The target is UDP-N-acetylmuramoyl-L-alanyl-D-glutamate--2,6-diaminopimelate ligase, from a bioreactor metagenome.

Target sequence (residues written without a prefix): MLKAKPMVVIDGAHNIDGIKSLKNSISTYFKYNKFILIMGILSDKQVDDMVKVITPEASNIITVTPPSYRAENSSGLVEIIKKYNPNCEAIENYKEAYGKALSYANENDLILICGSLYMVGEMRKVVRNQ

Starting antibody Fv (heavy chain H: and light chain L:, each numbered sequentially): VH: EVQLQESGPSLVKPSQTLSLTCSVTGDSVTNVVWSWIRKFPGNKLEYMGYINIKGRTQYHPSLKSRISITRDTSKNQYYLQLNSVTTEDTATYYCARATPDYWGQGTSVTVSS VL: DIVLTQSPATLSVTPGDSVSLSCRASQSVNKQLHWYQQKSHESPRLLIKYASKRESGIPSRFSGSGSGTDFTLSINSVETEDFGMYFCQQTYRALATFGGGTKLEIK

Co-folded model of the target and the binder:
Amino acid sequence: MLKAKPMVVIDGAHNIDGIKSLKNSISTYFKYNKFILIMGILSDKQVDDMVKVITPEASNIITVTPPSYRAENSSGLVEIIKKYNPNCEAIENYKEAYGKALSYANENDLILICGSLYMVGEMRKVVRNQ
Amino acid sequence: EVQLQESGPSLVKPSQTLSLTCSVTGDSVTNVVWSWIRKFPGNKLEYMGYINIKGRTQYHPSLKSRISITRDTSKNQYYLQLNSVTTEDTATYYCARATPDYWGQGTSVTVSS
Amino acid sequence: DIVLTQSPATLSVTPGDSVSLSCRASQSVNKQLHWYQQKSHESPRLLIKYASKRESGIPSRFSGSGSGTDFTLSINSVETEDFGMYFCQQTYRALATFGGGTKLEIK
Repeated sequence: MLKAKPMVVIDGAHNIDGIKSLKNSISTYFKYNKFILIMGILSDKQVDDMVKVITPEASNIITVTPPSYRAENSSGLVEIIKKYNPNCEAIENYKEAYGKALSYANENDLILICGSLYMVGEMRKVVRNQ
Repeated sequence: EVQLQESGPSLVKPSQTLSLTCSVTGDSVTNVVWSWIRKFPGNKLEYMGYINIKGRTQYHPSLKSRISITRDTSKNQYYLQLNSVTTEDTATYYCARATPDYWGQGTSVTVSS
Repeated sequence: DIVLTQSPATLSVTPGDSVSLSCRASQSVNKQLHWYQQKSHESPRLLIKYASKRESGIPSRFSGSGSGTDFTLSINSVETEDFGMYFCQQTYRALATFGGGTKLEIK
């Protein structure tokens, strides 16, 4: 993690064990007021368990679709997340998603970006070009 | 099967506090989001607020100063408290699960002298 | 607040007619739009979730369409048990809001 106006952390966590480890790490090693989550994972049977772990304490959640032809998209992830946290919205464009997360964040907040490795790679480019 | 049942008074005097209980069977009040929704005379629905699995709440801005949603996980119940009621709070009150995908039967509450 | 405007307020039809109910949002709600039916003396029942996904147990004569700001609930060949109130609801922005309803009544 590097210091930005808000902290921005990008992690390739995309299964239940990775998500549990990520949640523990941000609570143990990072100092922040609130966190905003950008999340993009492919559909599988662990998705419900993963979102139940990481989403309830986020102040805002933005879902993105991994760049994939799969039918499961950011809207499908929103359906699952809203069972646990209603402050969730789908934004298909990665640059717009990051811009929206920045609009929610103050300088002492955390923006956490996690999900499939391809989505993480694309988001790393977006964050670097800011 | 998931079932929700509201209970509480049907008549409350102005300036008093309305207190309602939702008893849940077939699911846990800690598994998903649970909410209170009311229907005014004239068929207007208002989403009053919710409590999530970690106990976070969010309330309708017009109610924020006088509403509280809480739960008791050991009884599998969650509660609505609405302070300083007026006749404009006369409505049918529903507890509801998630979207909502399940609604309680509703309880009619009249605020009148 | 996102305002949902339903039209018409009342729709009078004969059983067997096909009808469309409109819901318009004041700003985009993407596909986070749901439809409920409420008959006299009953609780609301979820019919269509996420604009177009029919809830389990809902007859195939009900369908939903739309995205963004304009949404439609269609009932193909209205049956006598379909009369009652219909509400749309958005969940795109917390807190959720409901439309004013459309009353479907017998002509």

The structures here are computed, so every effect on binding is a prediction rather than a measurement.

## Candidate 1

H:Lys54Met/L:Arg93Tyr ranks lower than the starting design, our first baseline. Both substitutions remove a positive charge near a target lysine: H:Lys54 in CDR-H2 lies close to Lys23, and L:Arg93 in CDR-L3 close to Lys100. The methionine still rests against Pro56 and Glu57, but the tyrosine finds no lasting partner, and H:Asn52 loses its hydrogen bond to the Tyr84 backbone. Relieving apparent repulsion is not enough here.

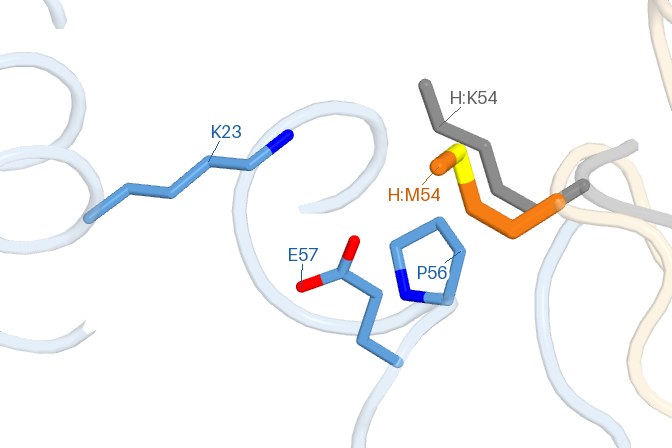
H:Lys54Met, with the old side chain in gray, the new one in orange, and target residues Lys23, Pro56 and Glu57 in blue. Here and below, any dashes link polar atoms that lie close in one sampled model; the text goes by what most predictions agree on, which may be fewer bonds.

## Candidate 2

With H:Val33Tyr/L:Ala94Thr, predicted binding is weaker. H:Val33 in CDR-H1 makes a backbone-to-backbone hydrogen bond with Lys83 and nestles against Lys83, Tyr84 and Pro86, where a target helix gives way to a loop. Tyrosine keeps the bond but trades Tyr84 for Lys82, and the H:Asn52 bond to Tyr84 disappears. New hydrogen bonds from L:Thr94 to Asn87 and from L:Gln32 to Lys82 apparently do not compensate.

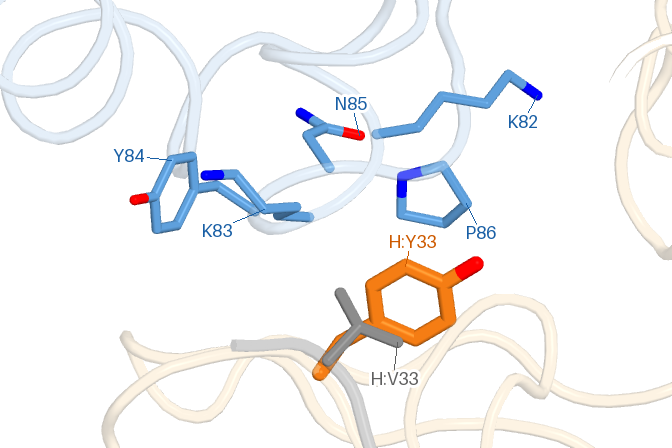
H:Val33Tyr beside target residues Lys82 through Pro86.

## Candidate 3

L:Tyr50Lys is predicted to be severely damaging. The CDR-L2 tyrosine lies against Glu79 on the target helix, so a positive charge looks like a natural match. Yet the new lysine touches Glu79 without forming a salt bridge, while the existing bridge from L:Lys53 breaks, as does the H:Asn52 bond to Tyr84. Depriving Glu79 of its polar partner may account for much of the cost.

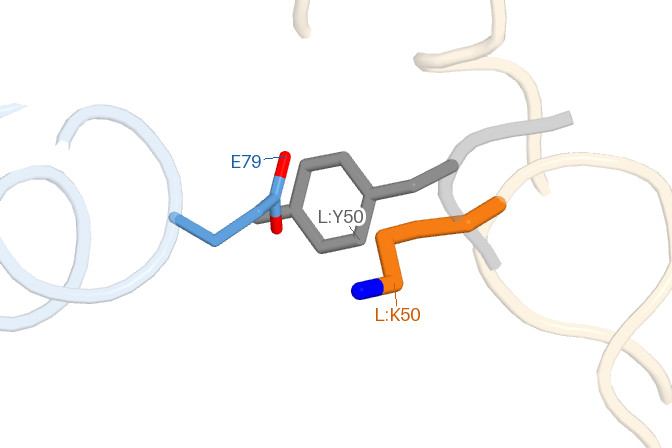
L:Tyr50Lys beside target Glu79.

## Candidate 4

H:Val33Ile/L:Glu55Ala comes out ahead in the prediction and becomes the baseline. Isoleucine keeps valine's branched, nonpolar character, the backbone bond to Lys83 and the packing against Tyr84 and Pro86. Position L:55 in CDR-L2 has no stable contact with the target before or after. The extra carbon at H:33 may fit better, or removing the light-chain charge may help indirectly; the contacts do not settle it.

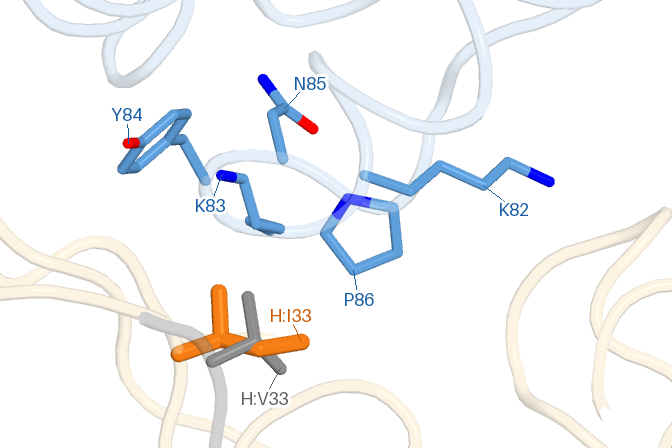
H:Val33Ile with target residues Lys82 through Pro86.

## Candidate 5

H:Ile53Phe/H:Arg56His is much less likely to bind, by the model. Both positions are in CDR-H2. Phenylalanine meets Lys52, Pro56 and Tyr84 just as isoleucine does. Histidine replaces a loosely engaged arginine, hydrogen bonding to the Pro56 backbone and leaning on Glu57. These contacts do not explain the drop, although a rigid ring may fit poorly in the space isoleucine occupies.

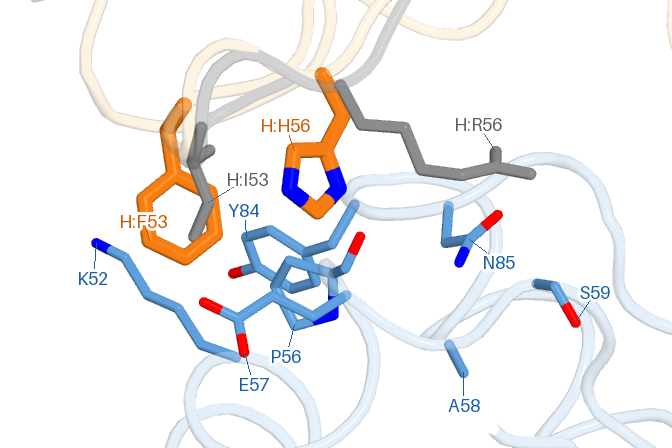
H:Ile53Phe/H:Arg56His among target residues including Lys52, Pro56, Glu57 and Tyr84.

## Candidate 6

H:Ile33Val/H:Asn52His ranks far lower than the baseline. Valine resumes its original contacts. In CDR-H2, H:Asn52 hydrogen bonds to the backbones of Pro56 and Tyr84, whereas the bulkier histidine engages only Pro56.

The changes spread: H:Tyr50 loses a bond to Asn87, L:Tyr92 loses its backbone bond to Lys82, and L:Ala94 leaves Pro86. In exchange, H:Arg56 bonds to the Pro56 backbone and L:Lys49 forms a salt bridge with Glu79. This pattern suggests a shifted fit, though the histidine's share cannot be separated from the valine's.

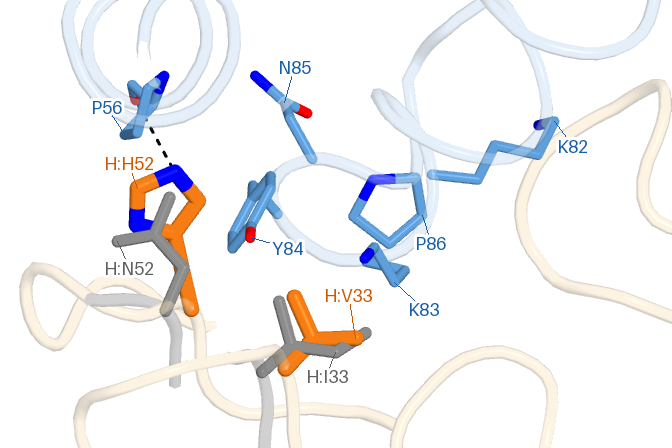
H:Ile33Val/H:Asn52His with target Pro56 and Lys82 through Pro86.

## Candidate 7

Predicted binding is much weaker for H:Ile33Phe/H:Arg56Ser. Phenylalanine retains the Lys83 backbone bond and contacts Lys83, Tyr84 and Pro86, while serine gives up the arginine's glancing contacts. Elsewhere, the links from H:Asn52 to Tyr84, L:Tyr92 to Lys82 and L:Ala94 to Pro86 all vanish. A large ring at H:33 may keep its own contacts at its neighbors' expense.

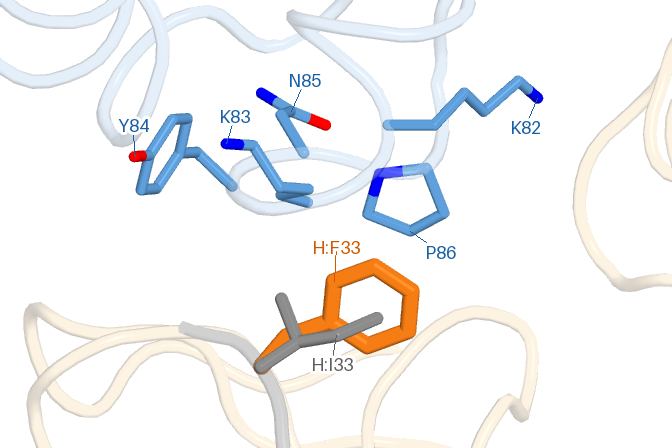
H:Ile33Phe beside target residues Lys82 through Pro86.

## Candidate 8

H:Arg56Leu is predicted to be advantageous and is carried forward. Arginine only grazes Pro56, Ala58, Ser59 and Asn87, whereas leucine settles against Glu57 in the target loop. Even a charged residue like glutamate offers nonpolar carbons to pack against, and a compact leucine plausibly uses them better than a long, flexible arginine. The H:Asn52 bond to Tyr84 is lost again, so its loss need not mean a lower rank.

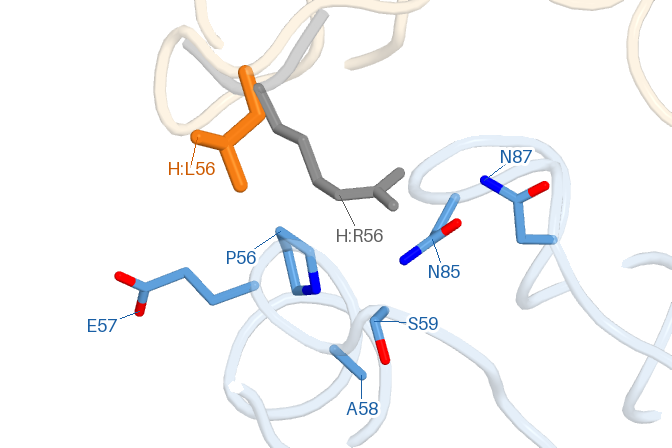
H:Arg56Leu with target Pro56 through Ser59, Asn85 and Asn87.

## Candidate 9

H:Asn52Trp/L:Ala94Tyr comes out far behind in the prediction. In the baseline, the asparagine bonds to the Pro56 backbone and the alanine sits against Pro86. The variant yields no reliable bound arrangement, so its contacts cannot be read. Crowding is a reasonable guess when large aromatics replace small interface residues, but either substitution could be responsible.

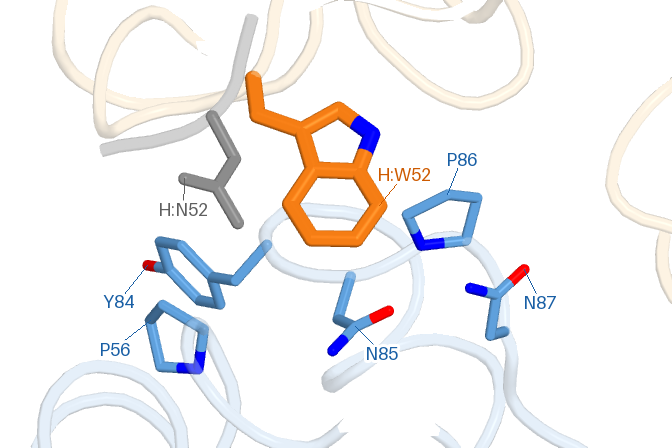
H:Asn52Trp with target Pro56 and Tyr84 through Asn87.

## Candidate 10

L:Tyr50Arg is predicted to be tolerated, with no clear gain, and the baseline stays. Arginine preserves the packing against Glu79 and forms a salt bridge to it, while L:Lys53 loses its own. One bridge thus replaces another, which may explain why arginine fares differently from the lysine in candidate 3.

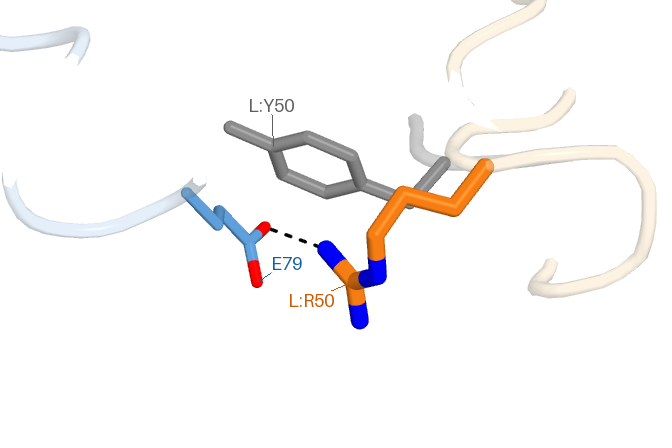
L:Tyr50Arg beside target Glu79.

## Candidate 11

L:Tyr50Gln/L:Thr91Tyr/L:Arg93Thr ranks higher, and all three substitutions enter the baseline. In CDR-L3, L:Thr91 offers only a backbone hydrogen bond to Lys82. Tyrosine keeps that bond and also reaches Glu79, packing against it and forming a hydrogen bond. L:Gln50 stays in contact with Glu79, L:Thr93 brushes Lys82 where arginine has no lasting contact, and H:Thr99 in CDR-H3 now meets Lys82.

The L:Lys53 salt bridge is lost, but the new tyrosine plausibly takes over as Glu79's polar partner. Because the substitutions arrive together, the credit belongs to the set.

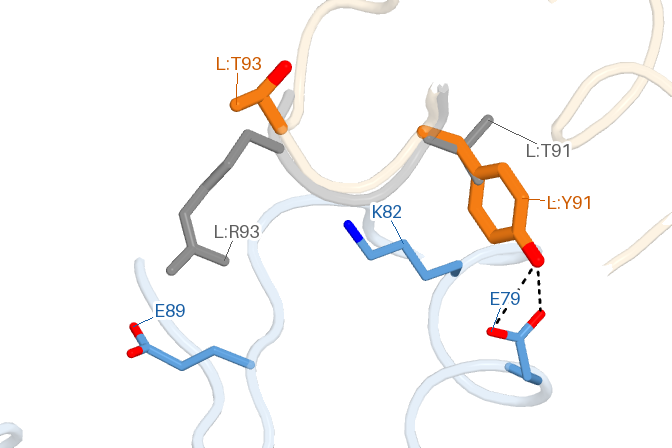
L:Thr91Tyr/L:Arg93Thr with target Glu79, Lys82 and Glu89.

## Candidate 12

By the model, H:Ile33Glu is far less likely to bind. Isoleucine lies against Lys83, Tyr84 and Pro86, and with glutamate the antibody can no longer be placed with confidence. Nearby Lys82 and Lys83 might seem to invite an acid, but this position probably faces nonpolar surface, where stripping water from a carboxylate is costly.

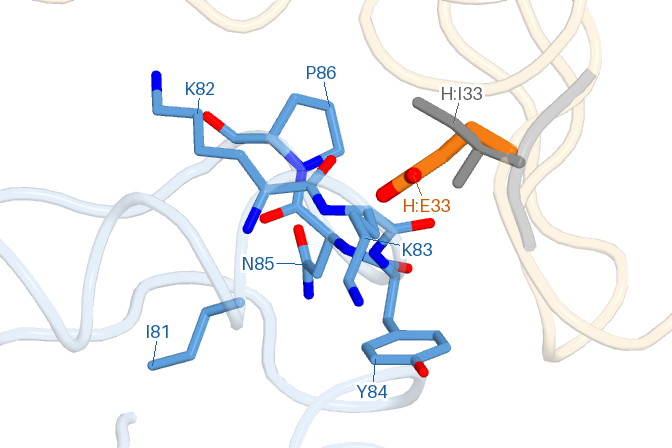
H:Ile33Glu laid onto the baseline pose, with target Ile81 through Pro86.

## Candidate 13

L:Gln32Leu leaves predicted binding about the same and is not kept. Both side chains at this CDR-L1 position merely skim Val78, Glu79 and Lys82. With so little contact, exchanging a polar group for a nonpolar one seems to matter little.

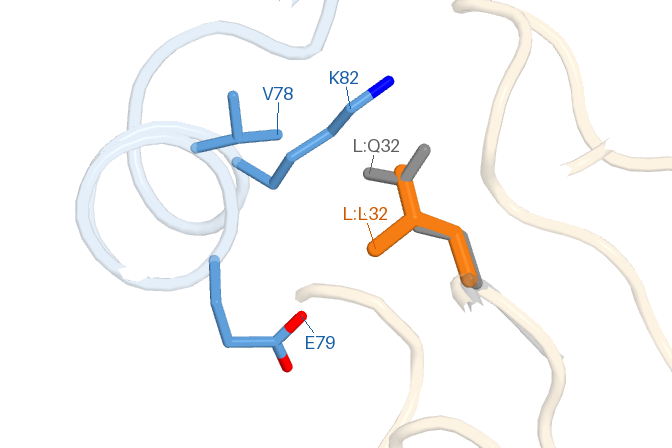
L:Gln32Leu near target Val78, Glu79 and Lys82.

## Candidate 14

H:Ile33Lys/H:Asn52Trp/L:Tyr91Trp is predicted to be highly damaging. It alters the packing at Tyr84 and Pro86, the partner of the Pro56 backbone and the partner of Glu79 all at once, and no trustworthy pose emerges. A buried charge, excess bulk and a missing hydroxyl are all possible causes. H:Asn52Trp also appears in candidate 9, which makes it suspect without isolating it.

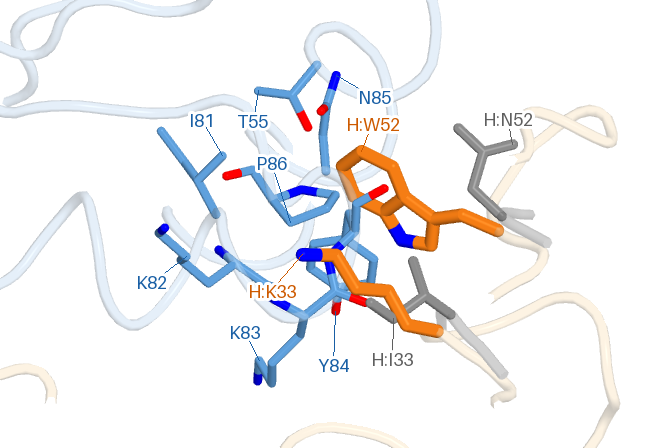
H:Ile33Lys/H:Asn52Trp laid onto the baseline pose, with target Thr55 and Ile81 through Pro86.

## Candidate 15

L:Tyr92Ser/L:Ala94Phe ranks about level with the baseline, which is retained. Position L:92 bonds to Lys82 through its backbone, so serine can do the same job. Phenylalanine at L:94 holds on to Pro86 but not Asn87. Meanwhile H:Tyr50 loses its Asn87 hydrogen bond and L:Tyr91 gains packing against Lys82, changes that may roughly cancel.

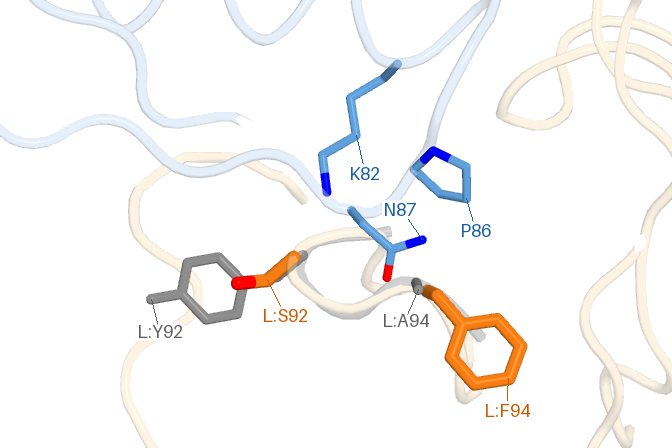
L:Tyr92Ser/L:Ala94Phe with target Lys82, Pro86 and Asn87.

## Candidate 16

H:Ile33Phe, this time alone, comes out behind in the prediction. The ring keeps all of isoleucine's contacts and adds Lys82, which L:Tyr91 also now lies against. The contacts therefore do not explain the result. Together with candidates 2 and 7, it suggests that this site suits a branched aliphatic shape better than a flat aromatic one.

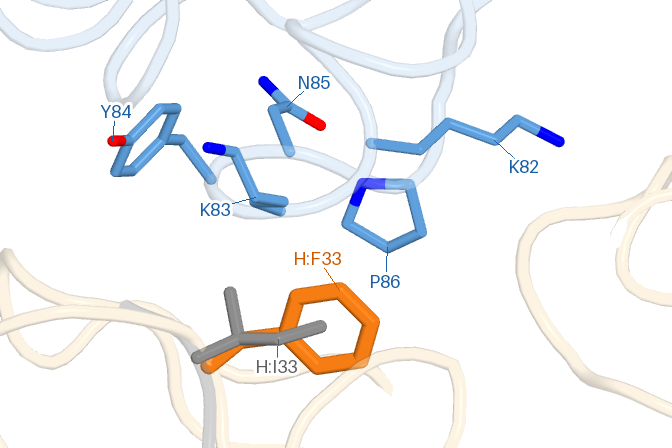
H:Ile33Phe with target residues Lys82 through Pro86.

## Candidate 17

For H:Tyr50Trp/H:Thr99Arg, predicted binding is essentially unchanged, and neither substitution is adopted. Tryptophan in CDR-H2 still covers Pro86 but lacks tyrosine's hydrogen bond to Asn87. Arginine gives up threonine's contact with Lys82, and H:Val32 parts from Lys83. Hydrogen bonds gained from H:Asn52 to the Tyr84 backbone and from L:Gln32 to Lys82 may offset these losses.

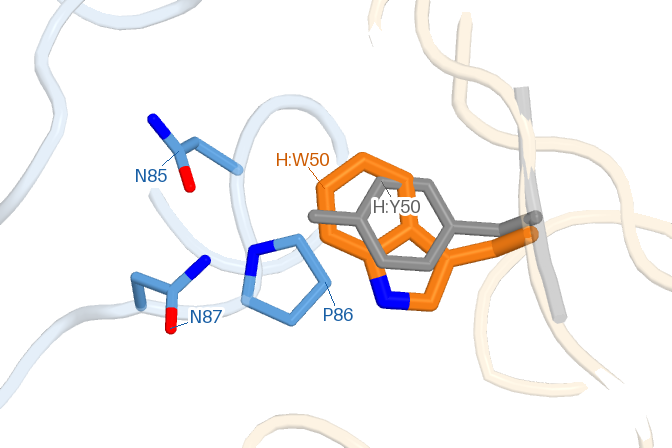
H:Tyr50Trp beside target Asn85, Pro86 and Asn87.

## The resulting design

The best design is candidate 11, whose predicted binding is much stronger than the starting antibody's and whose interface is modeled with confidence. It carries H:Val33Ile/H:Arg56Leu/L:Tyr50Gln/L:Glu55Ala/L:Thr91Tyr/L:Arg93Thr.

Its sequence: VH: EVQLQESGPSLVKPSQTLSLTCSVTGDSVTNVIWSWIRKFPGNKLEYMGYINIKGLTQYHPSLKSRISITRDTSKNQYYLQLNSVTTEDTATYYCARATPDYWGQGTSVTVSS VL: DIVLTQSPATLSVTPGDSVSLSCRASQSVNKQLHWYQQKSHESPRLLIKQASKRASGIPSRFSGSGSGTDFTLSINSVETEDFGMYFCQQYYTALATFGGGTKLEIK

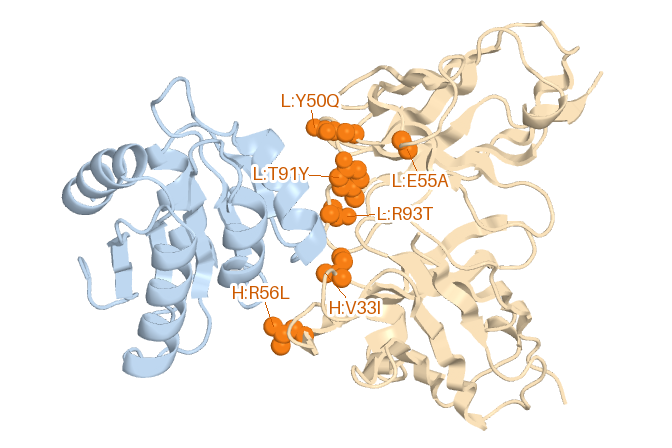
The whole final complex, with the target in pale blue, the antibody in pale orange, and side chains that differ from the start as orange spheres.

## What the predictions favor

The modeled interface centers on the target stretch from Glu79 to Asn87 and the neighboring loop at Pro56 and Glu57. At H:33, the predictions favor a branched nonpolar residue such as isoleucine, bonded through its backbone to Lys83 and packed against Tyr84 and Pro86. In CDR-H2 they favor leucine at H:56 against Glu57, and accept tyrosine or tryptophan at H:50 over Pro86. They also support keeping the small, polar H:Asn52 at the Pro56 backbone and the aliphatic H:Ile53, although replacements there appear only alongside other substitutions.

On the light chain, Glu79 appears to need a salt bridge or hydrogen bond, supplied in the best design by L:Tyr91 with L:Gln50 packed alongside. Lys82 is held by the backbones of L:91 and L:92. There is some freedom in the side chains at L:32, L:92 and L:94.

The predictions argue against charged or aromatic residues at H:33, bulky rings at H:52 and H:53, and lysine at L:50. On this target, neither an opposite charge nearby nor an added contact is enough by itself to make predicted binding stronger.